Mutating a helical minibinder against a Streptomyces NIPSNAP domain protein

A tryptophan on a target helix, with an arginine one turn before it and a glutamate one turn after, was the most distinctive residue of this site. The target was a NIPSNAP domain-containing protein from an unclassified Streptomyces, possibly just one domain of it, and the binder was a 77-residue miniprotein. All structures and outcomes here were computed rather than measured, and real binding may differ.

Target sequence: MITCHLRYEIDPRQVSAFEEYVTGWIPIVNRLGGTHHGCFLPSEGANDIAYALFSFPSLAAYESYREAIRRDAEARGLWQLSEQTGCIRRFDRTFLRPVTGVTGARATA

Starting binder: GELSEEERRRRLREFQKRLRRRDREFMEFERLFRRARRAFKGNPKLGKELERLYLDFFDDDDYPEAKEAIEEILKKR

Modelled complex:
Amino acid sequence: MITCHLRYEIDPRQVSAFEEYVTGWIPIVNRLGGTHHGCFLPSEGANDIAYALFSFPSLAAYESYREAIRRDAEARGLWQLSEQTGCIRRFDRTFLRPVTGVTGARATA
Amino acid sequence: GELSEEERRRRLREFQKRLRRRDREFMEFERLFRRARRAFKGNPKLGKELERLYLDFFDDDDYPEAKEAIEEILKKR
Repeated sequence: MITCHLRYEIDPRQVSAFEEYVTGWIPIVNRLGGTHHGCFLPSEGANDIAYALFSFPSLAAYESYREAIRRDAEARGLWQLSEQTGCIRRFDRTFLRPVTGVTGARATA
Repeated sequence: GELSEEERRRRLREFQKRLRRRDREFMEFERLFRRARRAFKGNPKLGKELERLYLDFFDDDDYPEAKEAIEEILKKR
């Protein structure tokens, strides 16, 4: 399992457009084989940093997802929204290994 | 049977390097496309050509080719 972490530097005047953008990715990731863990907008502190986090079972699954979104109508609409508003100044994509070590079933006492 | 942990990490590292380059290219293309769209706002013929090229960018893995196409459009008057 691999986890994709996105750190966005956004235009703080375009937070509403960015919220629409990042929210729109949730159903796309989920229907194309991933698990979306959430989007996190600025609240207190810095006003221009946001995050998103999602996972795929393998690198191969993520590669298939990347190919599928190239022609996906909803994904293309979100890229147009980003381009039209300039809500994203830049972003960094990092892959993480999720921590596993707690049993899925609680052992009986 | 399966790839070793070391081989999986190597493949992910190589993939991540390639993807970082494409993420930078995407942001550069987005800025370039916005400039072109703004420059040709009153010209519906060039506006349709830009829309087609925008959709073609996501079908094409070659950012230098997409960049050249936008720059050629920007040279037209």

At the start, the binder's first helix laid Leu12, Phe15, Gln16 and Leu19 against target Phe95, paired Asp23 with target Arg93, and ran past that tryptophan, Trp79, to target Glu83. Its second helix also touched Trp79, and offered aspartates to target Arg70, Arg71 and Arg76. In each round, a script made mutations in the current lead, the best binder so far, and the variant was compared with it.

1. Phe15→Leu/Arg34→Lys/Phe58→Leu was disfavored by the calculation. On the binder's first helix, Phe15 had spanned target Leu59, Tyr62, Glu63 and Phe95, whereas leucine reached only Tyr62. Lys34 merely grazed target Glu83, on which the arginine had rested. On the second helix, Leu58 kept target Trp79 and added Arg76, but its backbone hydrogen bond to Arg70 disappeared, as did binder Asp61's salt bridge there. Any of these losses could have contributed.

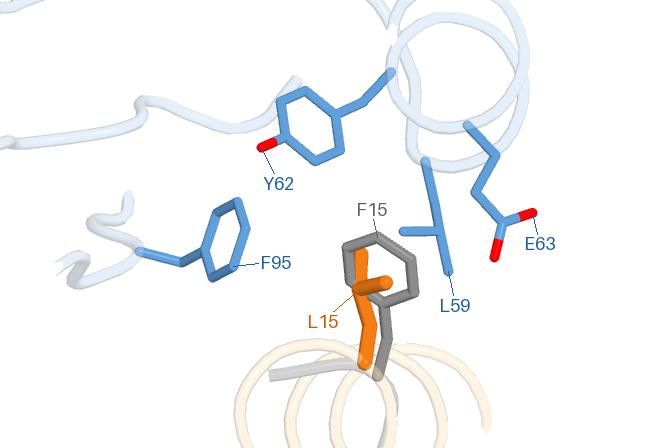
Phe15→Leu beside target Leu59, Tyr62, Glu63 and Phe95, with the old side chain gray, the new one orange and target residues blue. In every panel, a dashed line is a polar contact in that particular model; the text follows the consensus of the predictions, so the two can differ.

2. Met27→Trp/Tyr54→Thr/Leu55→Tyr gave a large predicted loss, and no reliable complex emerged. Met27 had lain against target Ile88 and Phe91, Tyr54 against target Trp79, Gln80 and Glu83, and Leu55 against target Arg76. A bulky indole may have crowded the first patch, or the short threonine may have left the second uncovered.

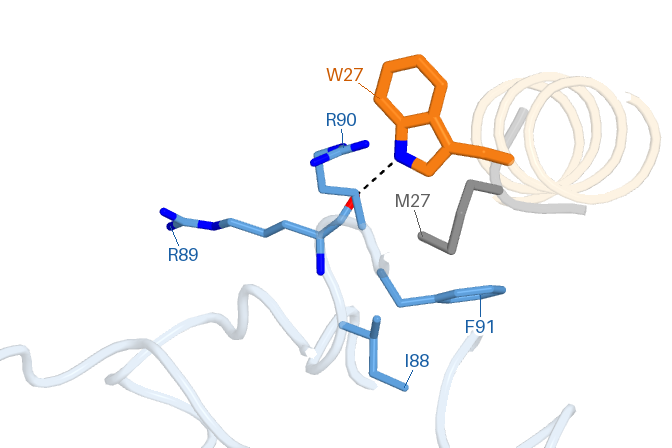
Met27→Trp beside target Ile88, Arg89, Arg90 and Phe91.

3. With Gln16→His/Met27→Ile/Phe58→Leu, predicted affinity increased, and all three entered the current lead. His16 stayed on target Phe95 and added a hydrogen bond to the backbone of Arg93, on the target's strand. Ile27 preserved the hydrophobic contact with target Ile88 and Phe91. Leu58 behaved as in round 1, so it was unlikely to explain that loss alone. The histidine's bond was a plausible source of the gain, though it was not tested separately.

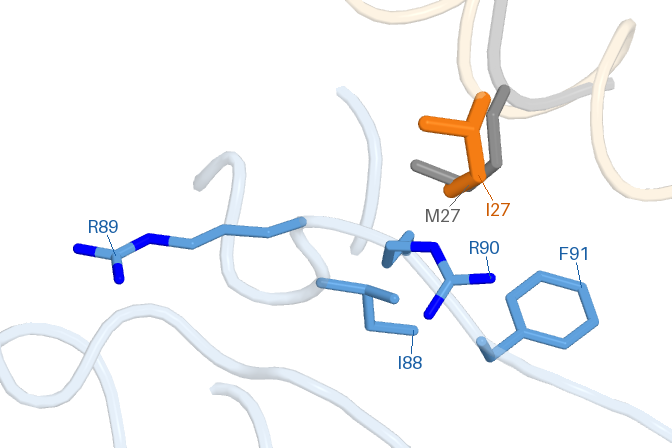
Met27→Ile beside target Ile88, Arg89, Arg90 and Phe91.

4. Leu19→Tyr/Glu30→Asp/Arg34→Tyr was strongly disfavored by the calculation, which could not place the binder with confidence. Leu19 had sat among target Tyr62, Arg93 and Phe95, where a ring might not fit. Further along the first helix, Glu30 had hydrogen-bonded to target Ser82, and both it and Arg34 to the backbone of Glu83. Their replacements may have been unable to reach those partners.

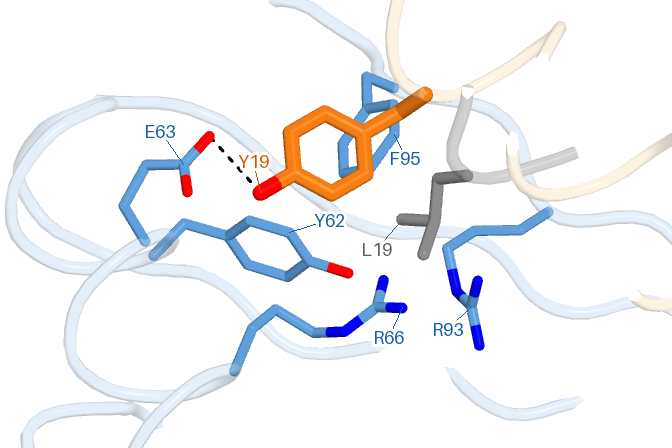
Leu19→Tyr beside target Tyr62, Glu63, Arg66, Arg93 and Phe95.

5. Glu30→Gln/Arg37→Lys/Tyr54→Phe left predicted affinity about the same, and the current lead stood. Gln30 still hydrogen-bonded to target Ser82, though not to the Glu83 backbone, and Lys37 kept the salt bridge with Glu83. Phe54 lost the hydroxyl's bond to the backbone of target Trp79 but stayed against Gln80 and Glu83, suggesting that the ring mattered more than its hydroxyl.

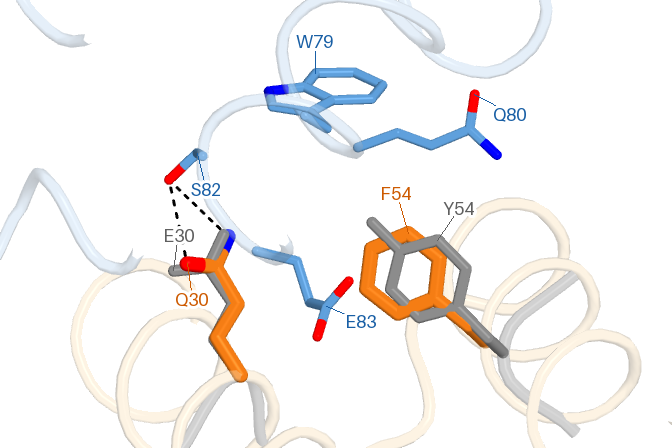
Glu30→Gln and Tyr54→Phe beside target Trp79, Gln80, Ser82 and Glu83.

6. Leu19→Ile/Phe26→Trp/Arg31→His was neutral in the calculation and was not kept. Ile19, the same size as leucine, held target Tyr62 and Arg93 while trading Phe95 for Arg66. Trp26 leaned on target Trp79, as the phenylalanine had. His31 gave up the arginine's hydrogen bond to the backbone of target Arg89, while binder Tyr54 gained one to that of Gln80.

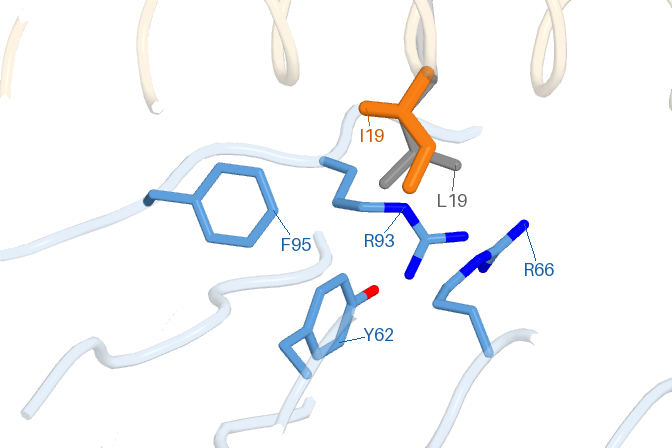
Leu19→Ile beside target Tyr62, Arg66, Arg93 and Phe95.

7. Predicted affinity fell sharply with Leu12→Ala/Asp23→Ala/Arg34→Trp, leaving no dependable binding geometry. These positions were spread along the first helix: Leu12 had touched target Leu59 and Phe95, Asp23 had paired with target Arg93, and Arg34 had bonded to the target's Glu83 backbone. Trimming a hydrophobic contact, deleting a charge and introducing a rigid ring could have loosened both ends and the middle together.

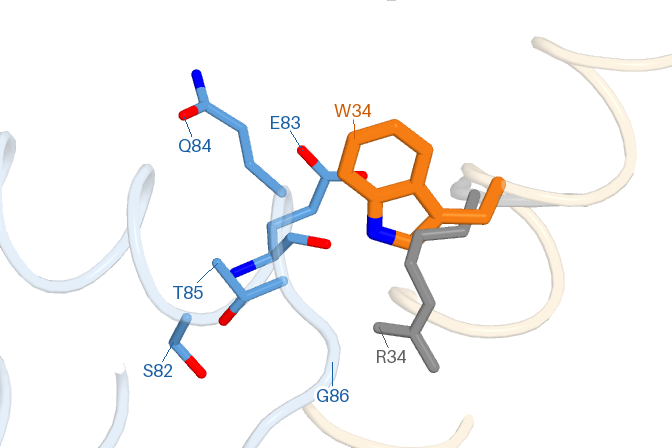
Arg34→Trp, laid onto the earlier design's pose, beside target Ser82, Glu83, Gln84, Thr85 and Gly86.

8. Phe15→Leu/Arg37→Lys/Asp60→Ser produced neither a predicted gain nor a loss, and was set aside. Leu15 again touched only target Tyr62, Lys37 maintained the salt bridge to target Glu83, and position 60 remained at the fringe of target Arg70. A new salt bridge from binder Arg11 to target Glu63 may have compensated for the missing ring. Leucine at 15 could evidently be tolerated, which made it a doubtful sole cause in round 1.

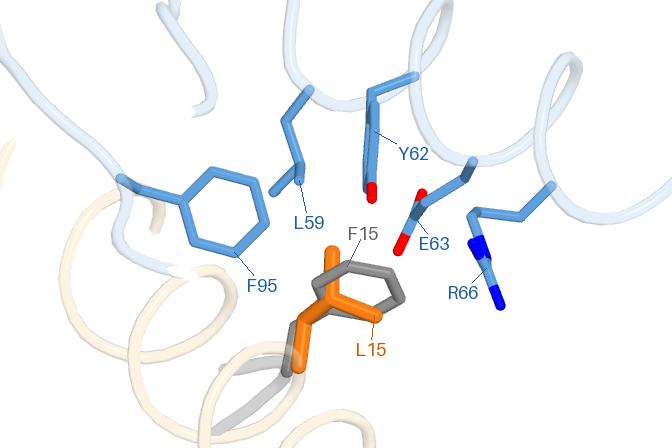
Phe15→Leu beside target Leu59, Tyr62, Glu63, Arg66 and Phe95.

9. Leu19→Phe/Arg20→Trp/Glu30→Ala brought a large predicted loss, with no trustworthy model of the complex. Arg20 had only brushed target Arg93, but alanine could not replace Glu30's hydrogen bonds to target Ser82 and Glu83. As in round 4, an aromatic residue at 19 coincided with a shortened side chain at 30, so the two explanations remained entangled.

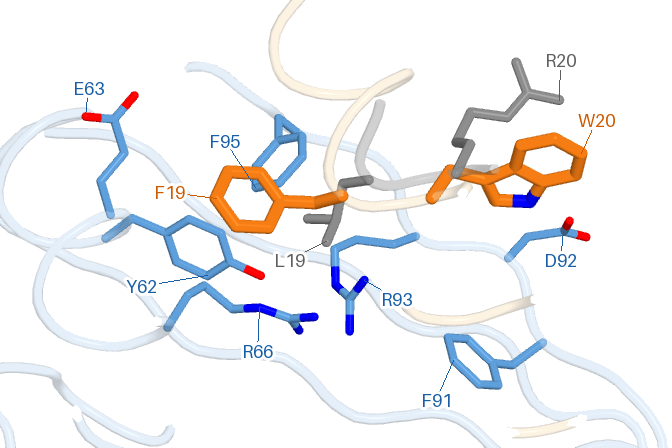
Leu19→Phe and Arg20→Trp beside target Tyr62, Glu63, Arg66, Phe91, Asp92, Arg93 and Phe95.

10. The calculation heavily disfavored Leu19→Phe/Arg31→Phe/Asp59→Gln and found no convincing placement. Binder Glu30 was intact this time, strengthening the suspicion that a ring at 19 crowded target Tyr62, Arg93 and Phe95. However, Gln59 also removed the charge that had paired with target Arg71 and Arg76. Phe31 could not donate a side-chain bond to the target's Arg89 backbone, although that bond had seemed dispensable in round 6.

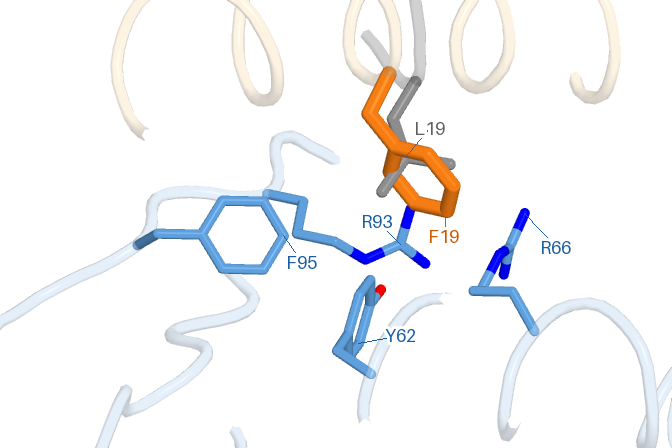
Leu19→Phe beside target Tyr62, Arg66, Arg93 and Phe95.

11. Predicted affinity decreased with His16→Met/Arg34→Ala/Arg37→Lys. Met16 still covered target Phe95 and Ala34 still touched target Glu83, but both hydrogen bonds to the target backbone were gone. Lys37, previously tolerated, now found no stable partner. Binder Leu19 and Ile27 also slipped off target Tyr62 and Ile88, respectively. New salt bridges from binder Arg18 and Arg22 to target Glu63 and Glu67 did not make up the difference, perhaps because the backbone bonds had held the helix in register.

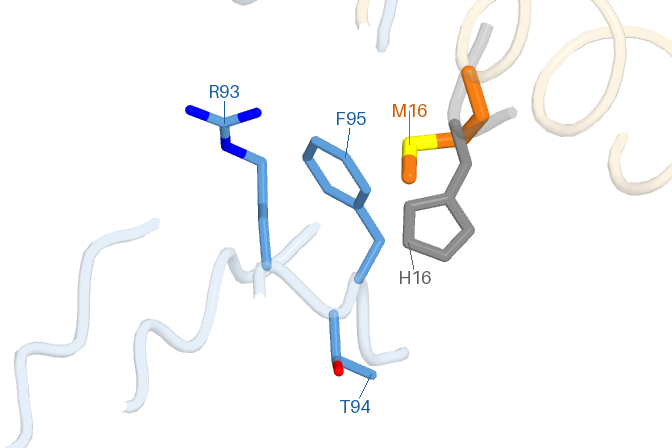
His16→Met beside target Arg93, Thr94 and Phe95.

12. Asp23→Glu/Glu30→Leu/Phe33→Tyr caused a steep drop in predicted affinity, and the binder's position became uncertain. Asp23 had rested on target Phe91 while pairing with Arg93, and glutamate's extra methylene may have misplaced the same charge. Alternatively, the branched Leu30 or the hydroxyl of Tyr33 may have fitted poorly against target Glu83, which both original residues had touched.

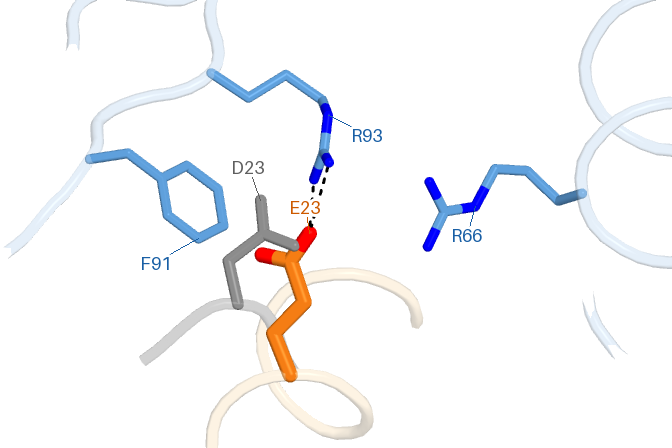
Asp23→Glu beside target Arg66, Phe91 and Arg93.

13. Tyr54→Phe/Leu55→Asp/Lys76→Arg was favored by the calculation and became the current lead. On the second helix, Leu55 had hardly engaged target Arg76, whereas Asp55 formed a salt bridge with it and a hydrogen bond through its own backbone. Phe54 exchanged a hydrogen bond to target Trp79 for packing against it. The binder's own position 76, on its third helix, made no lasting contact before or after. Since Phe54 had been part of a neutral round, the new charge pair seemed the likeliest contributor.

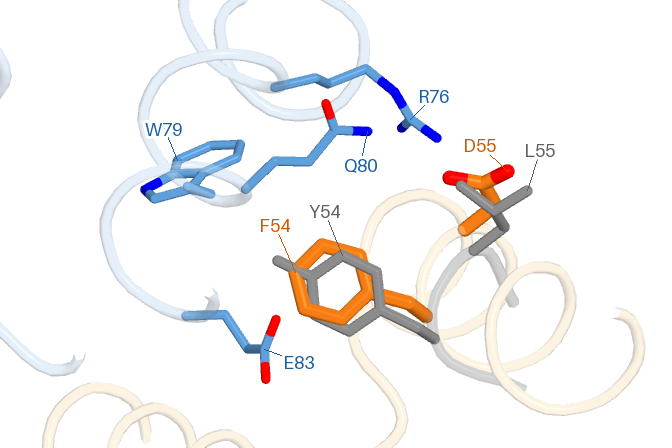
Tyr54→Phe and Leu55→Asp beside target Arg76, Trp79, Gln80 and Glu83.

14. Glu14→Ala/Phe33→Leu/Asp60→Thr made little difference to predicted affinity and was not carried forward. Position 14 stayed clear of the target, and Thr60 only skimmed target Arg70. Leu33 took over the contact with target Glu83, which apparently did not require a ring. Binder Glu30 regained its bond to the Glu83 backbone and Asp61 its salt bridge to Arg70, without net benefit.

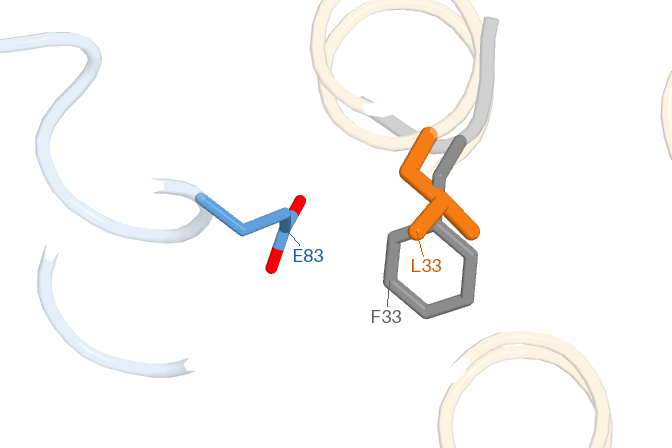
Phe33→Leu beside target Glu83.

15. Arg8→Ser/Glu30→Met/Glu51→Gln yielded a predicted gain, and the current lead took on all three. Gln51, on the second helix, hydrogen-bonded to target Gln80, where the glutamate had made no steady contact. Met30 abandoned target Ser82 but still lay against Glu83, so an acid beside an acid had given way to a flexible, neutral chain. Binder Arg37 gained a bond to the backbone of target Gln84, Arg31 lost its bond to target Arg89, and Arg22 no longer sat close to the like-charged target Arg66. Position 8 remained outside the interface. Reduced repulsion and new hydrogen bonds could both have helped.

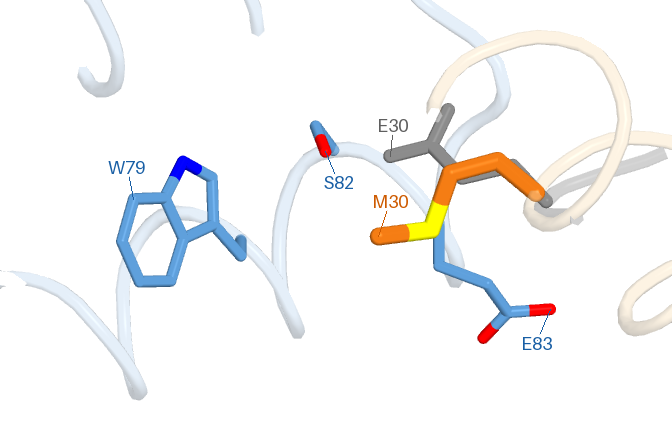
Glu30→Met beside target Trp79, Ser82 and Glu83.

16. Predicted affinity was essentially unchanged by Phe26→Ala/Phe33→Leu/Asp61→Glu, so the current lead remained. Ala26 lost contact with target Trp79, but binder Phe54 now packed against that indole, possibly compensating. Leu33 again sat on target Glu83, and the loop residue Glu61 lost the aspartate's faint contact with target Arg70. Even a large truncation was tolerated beside the tryptophan.

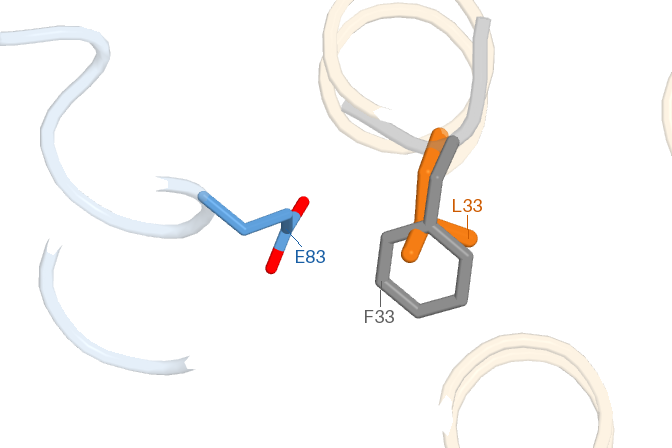
Phe33→Leu beside target Glu83.

17. Leu19→Ile/Asp23→Leu/Phe33→Leu was strongly disfavored by the calculation, with no credible docked arrangement. Ile19 and Leu33 had each appeared in neutral rounds, which pointed toward position 23. Leucine resembles aspartate in shape and might still have covered target Phe91, but it offered no charge to target Arg93. This was the clearest, though still indirect, evidence for that salt bridge's importance.

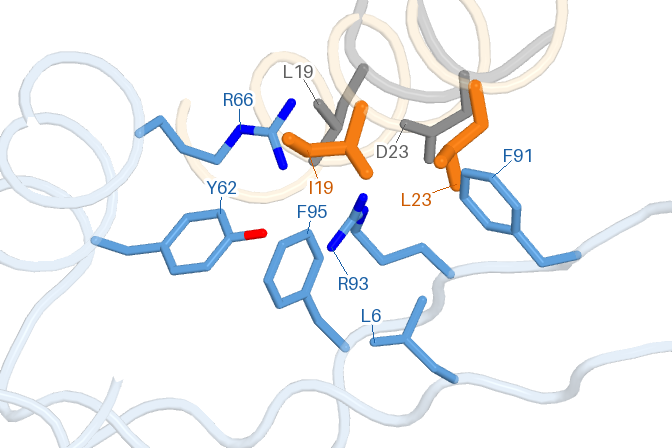
Leu19→Ile and Asp23→Leu, laid onto the earlier design's pose, beside target Leu6, Tyr62, Arg66, Phe91, Arg93 and Phe95.

18. Arg18→Tyr/Leu19→Trp/Asp60→Trp led to a large predicted loss. Trp19 touched target Tyr62, Arg66 and Phe95 but no longer Arg93. Tyr18 lost a marginal contact with target Glu63, and Trp60 just reached target Arg66. These modest shifts did not explain the size of the loss, although it matched the other rounds with a ring at 19.

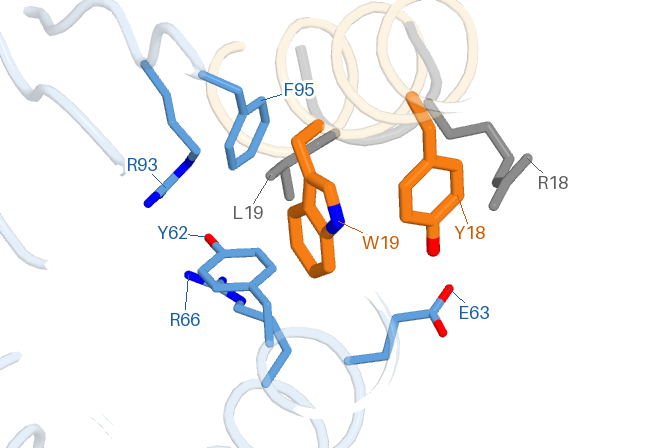
Leu19→Trp and Arg18→Tyr beside target Tyr62, Glu63, Arg66, Arg93 and Phe95.

The best design overall came from round 15 and carried Arg8→Ser/Gln16→His/Met27→Ile/Glu30→Met/Glu51→Gln/Tyr54→Phe/Leu55→Asp/Phe58→Leu/Lys76→Arg. Its interface was confidently modelled, and the calculation favored it over the start by a wide margin.

Final binder: GELSEEESRRRLREFHKRLRRRDREFIEFMRLFRRARRAFKGNPKLGKELQRLFDDFLDDDDYPEAKEAIEEILKRR

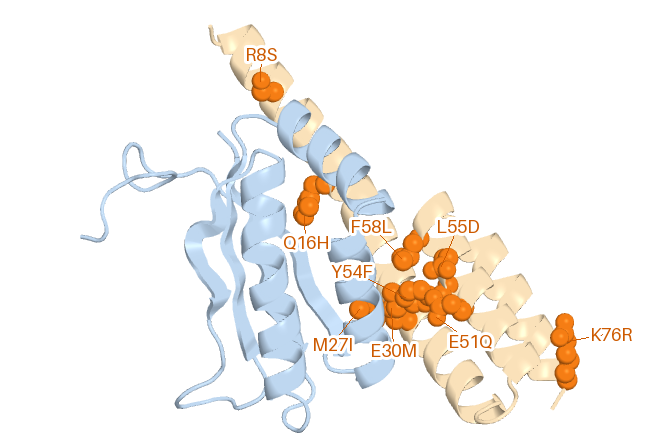
The final complex, with the target pale blue, the binder pale orange and side chains that differ from the start shown as orange spheres.

Because mutations came in groups, the lessons were inferences. Around target Tyr62 and Phe95, the predictions favored a hydrophobic cluster of binder Leu12, Phe15 and a compact aliphatic residue at 19, with His16 bonding to the Arg93 backbone. Beside target Phe91, they favored Ile27 and a short acid, Asp23, paired with Arg93. Target Glu83 suited an unbranched methionine at 30, phenylalanine or leucine at 33, arginine at 34 and a positive charge at 37. From the second helix, the predictions favored Gln51 against target Gln80, hydrophobic Phe54 and Leu58 around Gln80 and Trp79, and aspartates at 55 and 59 facing Arg76. Binder positions 26 and 60 were more forgiving. The changes to avoid were an aromatic ring at 19 and replacement of Asp23 or Arg34, each of which accompanied a predicted loss whenever it was tried.